# A minibinder against molybdenum cofactor guanylyltransferase

Let's begin with a tryptophan, the only one at the site we are looking at. It sits on a helix, with an arginine one turn along and a short strand nearby. The site belongs to our target, molybdenum cofactor guanylyltransferase from Alphaproteobacteria, and facing it is a minibinder of 71 residues.

Here is the target: MPSKDNVVGVVLAGGQGRRMGYADKPLITLAGKTLLEHVVQRVGPQCANLLINANGDPKRFQQCDLPVVADGMADNPGPLAGILAGLDWVALRHPRATHIVSVPVDVPFIPFDLVKNLVRAIGNNHVLARAFSSGRAHPVVGLWPIEIRSELRHQLVHHDIRKIDHFTSAFSMADVNFDGIPDPFFNVNTPKDRDEAEQILLRRE

And here is the starting binder: MKIKIGKKFNLIFEYKDYEIHAQYDKKEKSYIMLVVEKFKNGSELIIASYQSKDKKEVEKKIRKMIKKIKK

Structure prediction before any mutation:
């Protein structure tokens, strides 16, 4: 039912890299490209459209030439708030879209076949799909139907639900395995992570 | 003003860089309001949202937001 022509990508760029003193994690560079650029280049071709979810001054992302959508939930920051903002914006601006794919900005090795495999996995039997690798789920990397936004808003507003797993436990979920070296969902959170990711990129290219 | 709320988001009010949209979500039997601030570079901020099963409560919120935006 969903296809990549009906999927809009939402890059979750709201996190701060405070452990390293990062002022703006999406703009940290690896091998000459920002984290945001790495993710956009891998995910953009897989989607009908792409947007950046981030708070703060949207001018800092002007070079990407993509919509920047902030959320209005200052008291409940986190990936669910970003996902809801993406769902609402897509429902508003892309009414033919059926799903969003959420991806965090700190995952520079996201597979080039992510959306295809998530879409295939939901088929007729699942409402949601999420990425799985190295023995664990990656709840922030997932496929979300536009129709889920009212329930998500209700849970965020009335129940202070902050954990993706708690919210999604009420829905049928496909766990989709992605194999690869390095782990395709390796996160860049610390200076050590950045150095490791850069070494991997420089060895390959 | 007369407020019409369809099953897909429709524009209720627009003033300068602000838009108010509303929708009736049939599946959840709820009315949804979004307030969007637009920027010159094409980016947007969802500055408020509101949802209620009571249409009158959502219409009241819309009217309050219209007054606030006009200031």

Every structure and every verdict on binding here comes from computation, and none from experiment.

In the starting model, the binder's fourth strand pairs with the target backbone between V68 and G72. Other binder side chains meet the target helix that carries our tryptophan and arginine, W89 and R93, and a second helical patch around S150. Each trial makes one mutation in the best design so far, which we call the template.

## The fourth strand

We start with S43V, and the predicted effect is negative. In the template, this serine rests against P58 and V68 of the target. With valine, the binder has no reliable placement, so we have no new contacts to interpret. A branched side chain may fit poorly here, but that is a guess. We keep serine.

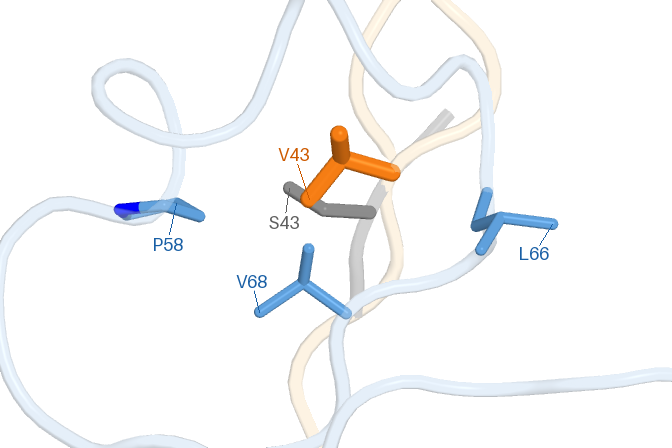
S43V is shown near target P58, L66 and V68, with the old side chain in gray, the new one in orange and target residues in blue. Dashes in these pictures mark polar contacts in a single prediction; the discussion ignores those that don't recur across predictions.

One position along, E44K has a negative predicted effect. The glutamate pairs its backbone with target V68 and A70, hydrogen-bonds to W89 and forms a salt bridge with R93. The lysine variant cannot be positioned with confidence, plausibly because a positive charge now faces the arginine.

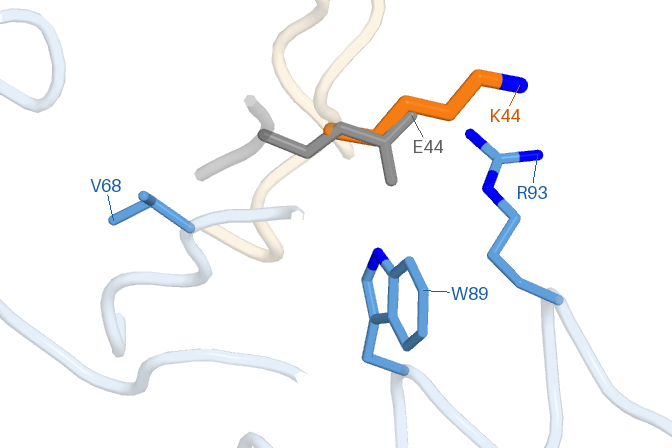
E44K is overlaid on the template's pose, beside target V68, W89 and R93.

Next comes L45K, and its predicted effect is strongly positive. Leucine lies against target A70, and so does lysine, so the local contact does not explain the gain. The differences appear nearby: binder I46 now reaches target W89, and binder S49 hydrogen-bonds to target R153. Perhaps lysine suits a partly exposed position and lets the strand settle differently. This variant becomes the template.

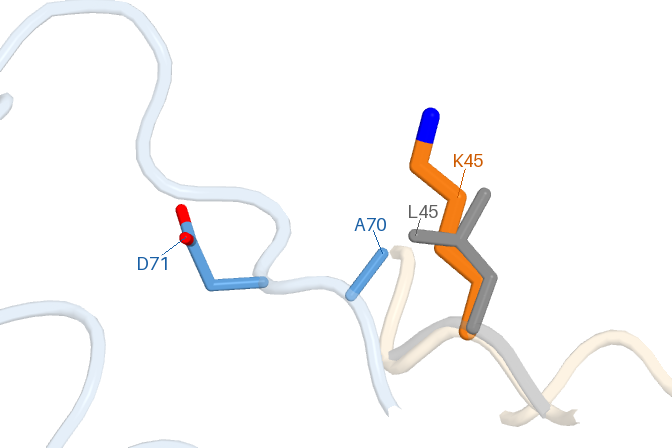
L45K is shown with target A70 and D71.

With I46Y, the predicted effect is roughly neutral. Isoleucine nestles among target V69, A85, D88 and W89, while its backbone pairs with A70 and G72. Tyrosine trades W89 for L92 and gives up the G72 bond. Elsewhere, binder I32 meets target R153 and binder S43 bonds to the target's V68 backbone, but binder S49 loses its bond to R153. Gains and losses seem to cancel, and isoleucine stays.

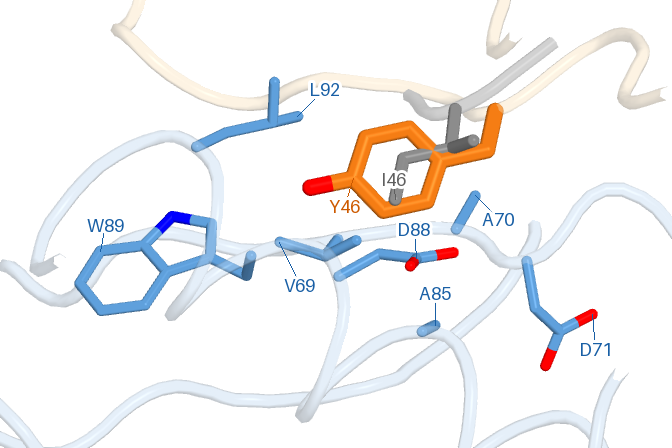
I46Y appears among target V69, A70, A85, D88, W89 and L92.

## Across the sheet, facing the target helices

Over on the second strand, E19W comes out with a negative predicted effect. The glutamate forms a salt bridge with target R93, which the new tryptophan only grazes. Binder K38 now sits near that same arginine, and binder I46 loses target V69. An aromatic ring is apparently a poor exchange for an opposing charge.

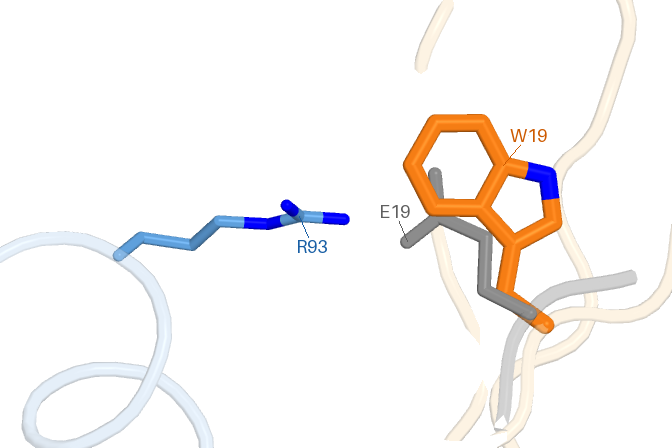
E19W is shown next to target R93.

Now take I46T, where the predicted effect is strongly negative. Isoleucine's packing and backbone pairing give way to glancing contact with target A70, D71 and G72, and the bond from binder S49 to target R153 goes too. Threonine is smaller and more polar, so it probably cannot anchor the strand in this largely hydrophobic spot.

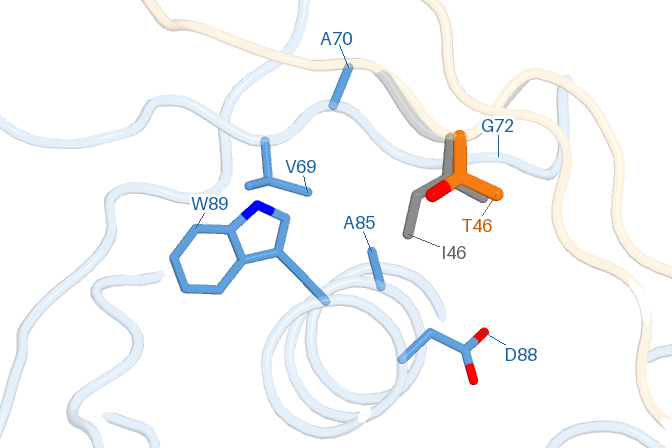
I46T is shown with target V69, A70, G72, A85, D88 and W89.

On the third strand, K38A has essentially no predicted effect. Lysine has no consistent partner on the target, and alanine only brushes R93. Binder S49 gains packing against target R153, while binder I46 loses it against target W89. This side chain seems to contribute little either way, and the template keeps its lysine.

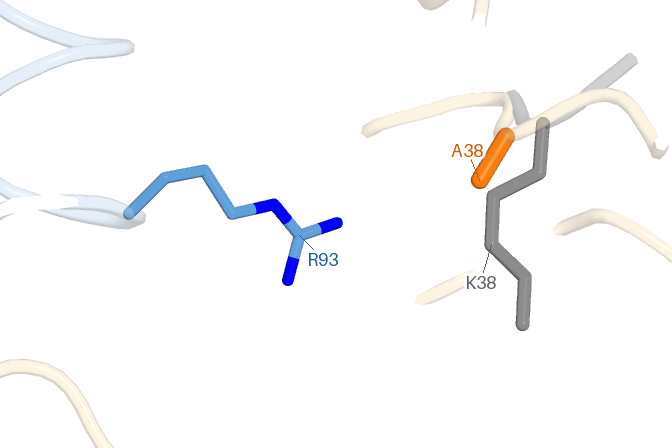
K38A is drawn with target R93.

On the same strand, L34Q produces a large negative predicted effect. Leucine leans on target D88, whereas the glutamine variant finds no convincing docked position. You might expect a polar side chain to suit an aspartate. But a charged residue also has carbon atoms to pack against, and leucine may supply a snug fit that the flexible amide cannot.

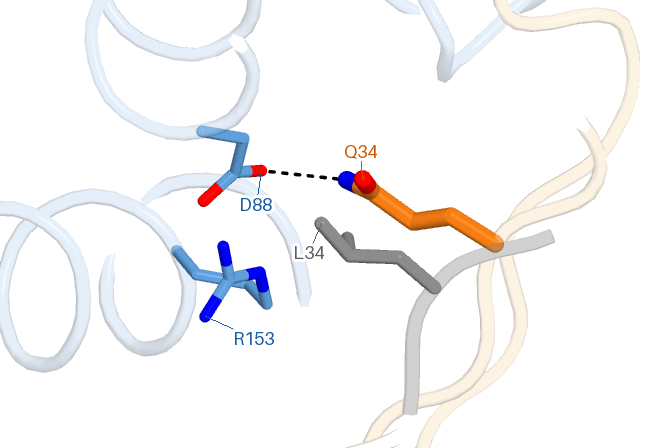
L34Q appears alongside target D88 and R153.

For Q51W, on the fourth strand, the predicted effect is strongly negative. Glutamine lies against target S150 and R153, hydrogen-bonding to the serine's backbone and to the arginine. Tryptophan touches target R153, H154 and H158 but makes none of those bonds. Binder S49 also loses its bond to R153, and binder I46 loses target V69. The added bulk does not appear to pay for the polar network it displaces.

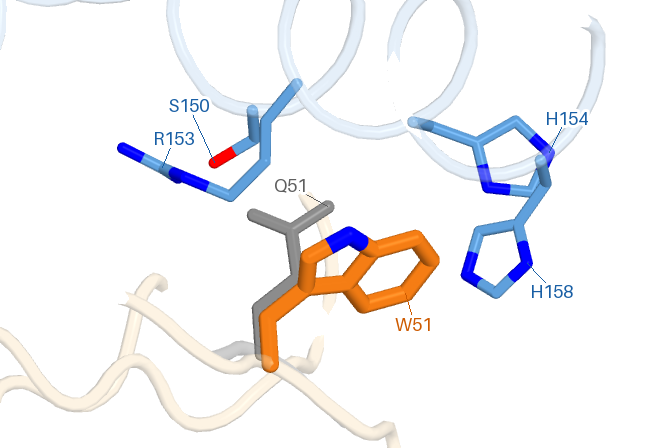
Q51W is shown with target S150, R153, H154 and H158.

We return to position 44 with E44R and find a large negative predicted effect. Where glutamate engages target W89 and R93, arginine leaves us without a trustworthy pose. Like lysine, it reverses the charge, and its side chain cannot accept a hydrogen bond from tryptophan. Either change could unsettle the neighboring strand pairing.

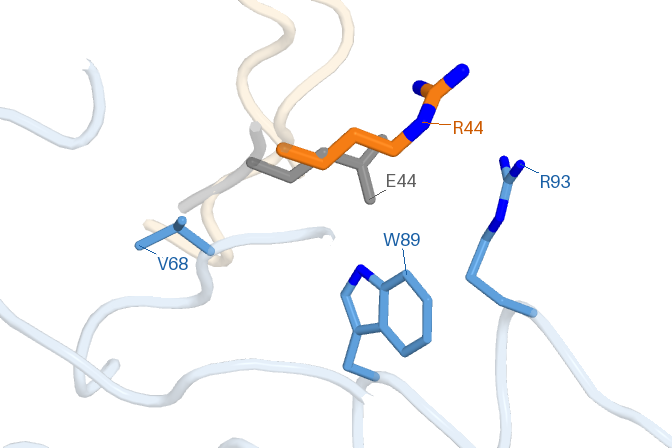
E44R is drawn near target V68, W89 and R93.

## Around the tryptophan's helix

F9A changes a binder loop, and the predicted effect is negative. Phenylalanine covers target A91 and L92, while alanine just skims L92. The likely cost is the loss of cover over a small hydrophobic patch on the helix.

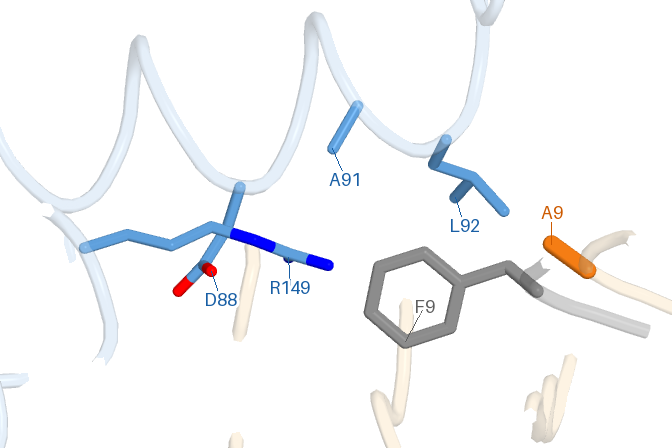
F9A is shown with target D88, A91, L92 and R149.

What about I46V? Its predicted effect is strongly negative. Valine is only one carbon smaller than the isoleucine that sits among target V69, A85, D88 and W89, yet the binder's placement becomes uncertain. Valine is nonpolar, so polarity alone cannot account for the results at this position. With threonine also failing and tyrosine tolerated, the better inference is that the side chain needs enough reach.

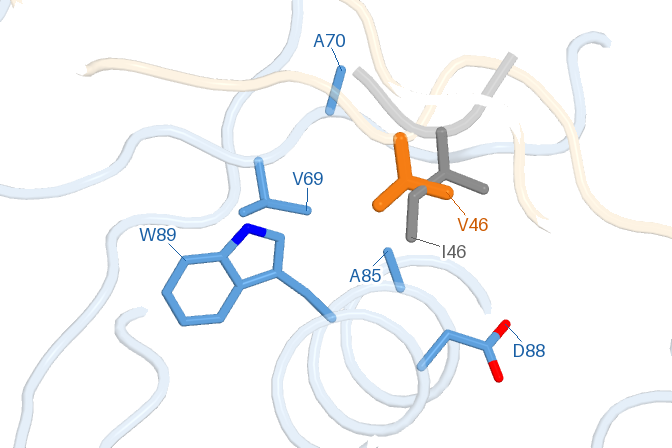
I46V appears among target V69, A70, A85, D88 and W89.

Back on the second strand, E19R gives a large negative predicted effect. The acidic partner of target R93 becomes another arginine, and no dependable pose emerges. Repulsion is a reasonable explanation, and together with the tryptophan trial it suggests that this position needs its negative charge.

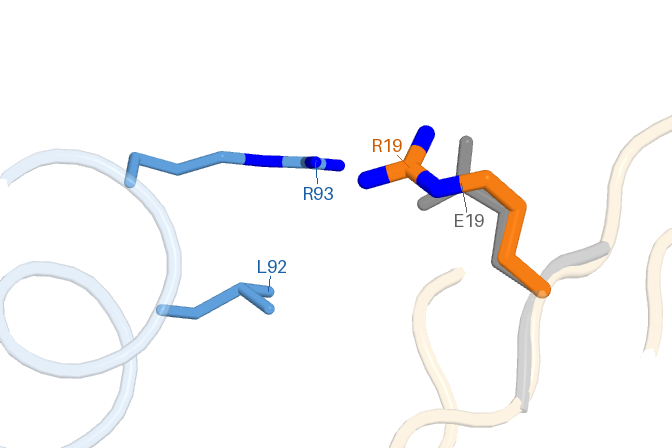
E19R is overlaid on the template's pose, beside target L92 and R93.

E44K now comes up again, this time in the template carrying L45K, and the predicted effect is strongly negative. The binder adopts a different pose. Residue 44 leaves target V68, A70, W89 and R93 and makes only faint contact with N189 and T190. Notice that lysine helps at 45 and hurts at 44. Neighboring side chains on a strand point in opposite directions, so the same charge probably meets very different surroundings.

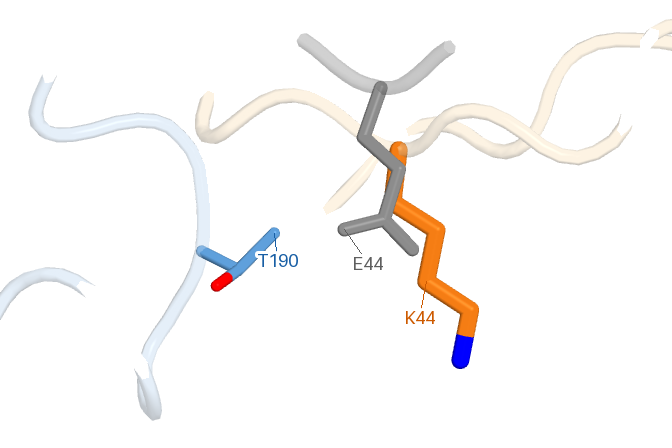
E44K is shown near target T190, with the template binder overlaid on the variant's pose.

## The binder's loops

For E28N, in the loop between the second and third strands, the predicted effect is positive. Glutamate touches target S150 but sits close to the like charge of target E151. Asparagine keeps the S150 contact and hydrogen-bonds to the backbone of target E147, while binder S49 gains packing against target R153. Relief of repulsion and the new bond may both contribute. We carry E28N forward alongside L45K.

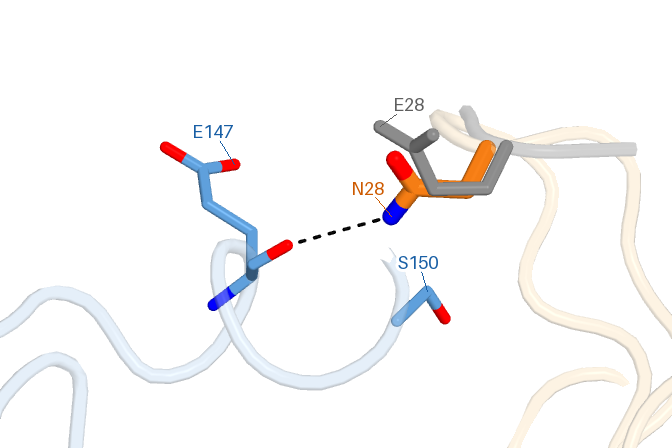
E28N is drawn with target E147 and S150.

A negative predicted effect follows from F9L. Leucine still touches target A91 and L92, as phenylalanine does, so the visible losses lie elsewhere. Binder K27 and N28 lose their contacts with target E147, and binder I46 loses target A85. Since alanine also falls short, the larger ring may help seat the binder as a whole. Phenylalanine stays.

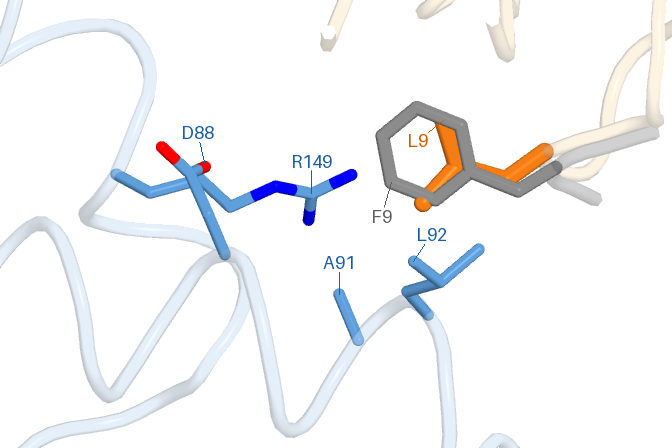
F9L appears beside target D88, A91, L92 and R149.

In the loop before the fourth strand, N41D has a negative predicted effect. Asparagine only skirts target P58 and K59. Aspartate sits more firmly against P58, and binder Q51 gains a hydrogen bond to target S150, but the new charge lands near target D57. That repulsion probably outweighs the gains, and the template stands.

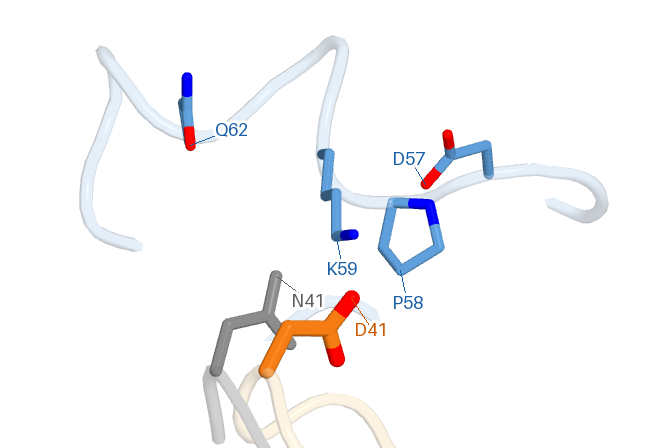
N41D is shown with target D57, P58, K59 and Q62.

## The whole interface

The best design overall is L45K+E28N. Relative to the start, the predicted effect is strongly positive, and the interface is modelled with confidence.

Here is its sequence: MKIKIGKKFNLIFEYKDYEIHAQYDKKNKSYIMLVVEKFKNGSEKIIASYQSKDKKEVEKKIRKMIKKIKK

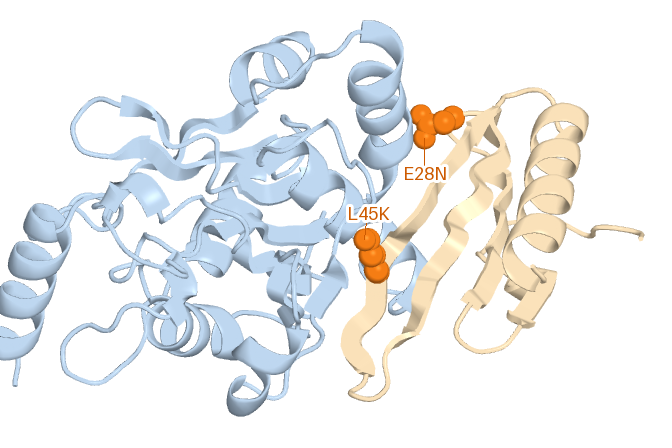
The final complex shows the target in pale blue and the binder in pale orange, with the side chains changed by L45K+E28N as orange spheres.

So what does this target want? The predictions favor a binder strand that pairs with the target backbone at V68, A70 and G72, anchored by a large, mostly hydrophobic side chain at binder position 46. Isoleucine serves, tyrosine does about as well, and valine and threonine appear too short. On that strand, serine is preferred to valine at 43, and lysine to leucine at 45.

Around the tryptophan's helix, the models favor glutamates at binder positions 19 and 44 to meet target R93, with E44 also bonding to target W89. They favor leucine at binder position 34 against target D88, and phenylalanine at binder position 9 over target A91 and L92. The target patch from E147 to R153 is predicted to suit neutral hydrogen-bonding partners, here binder N28, S49 and Q51.

The changes to avoid, on these predictions, are shrinking the hydrophobic anchors or making them polar, replacing binder E19 or Q51 with tryptophan, and bringing like charges together: a positive side chain facing target R93, or a negative one beside target D57 or E151.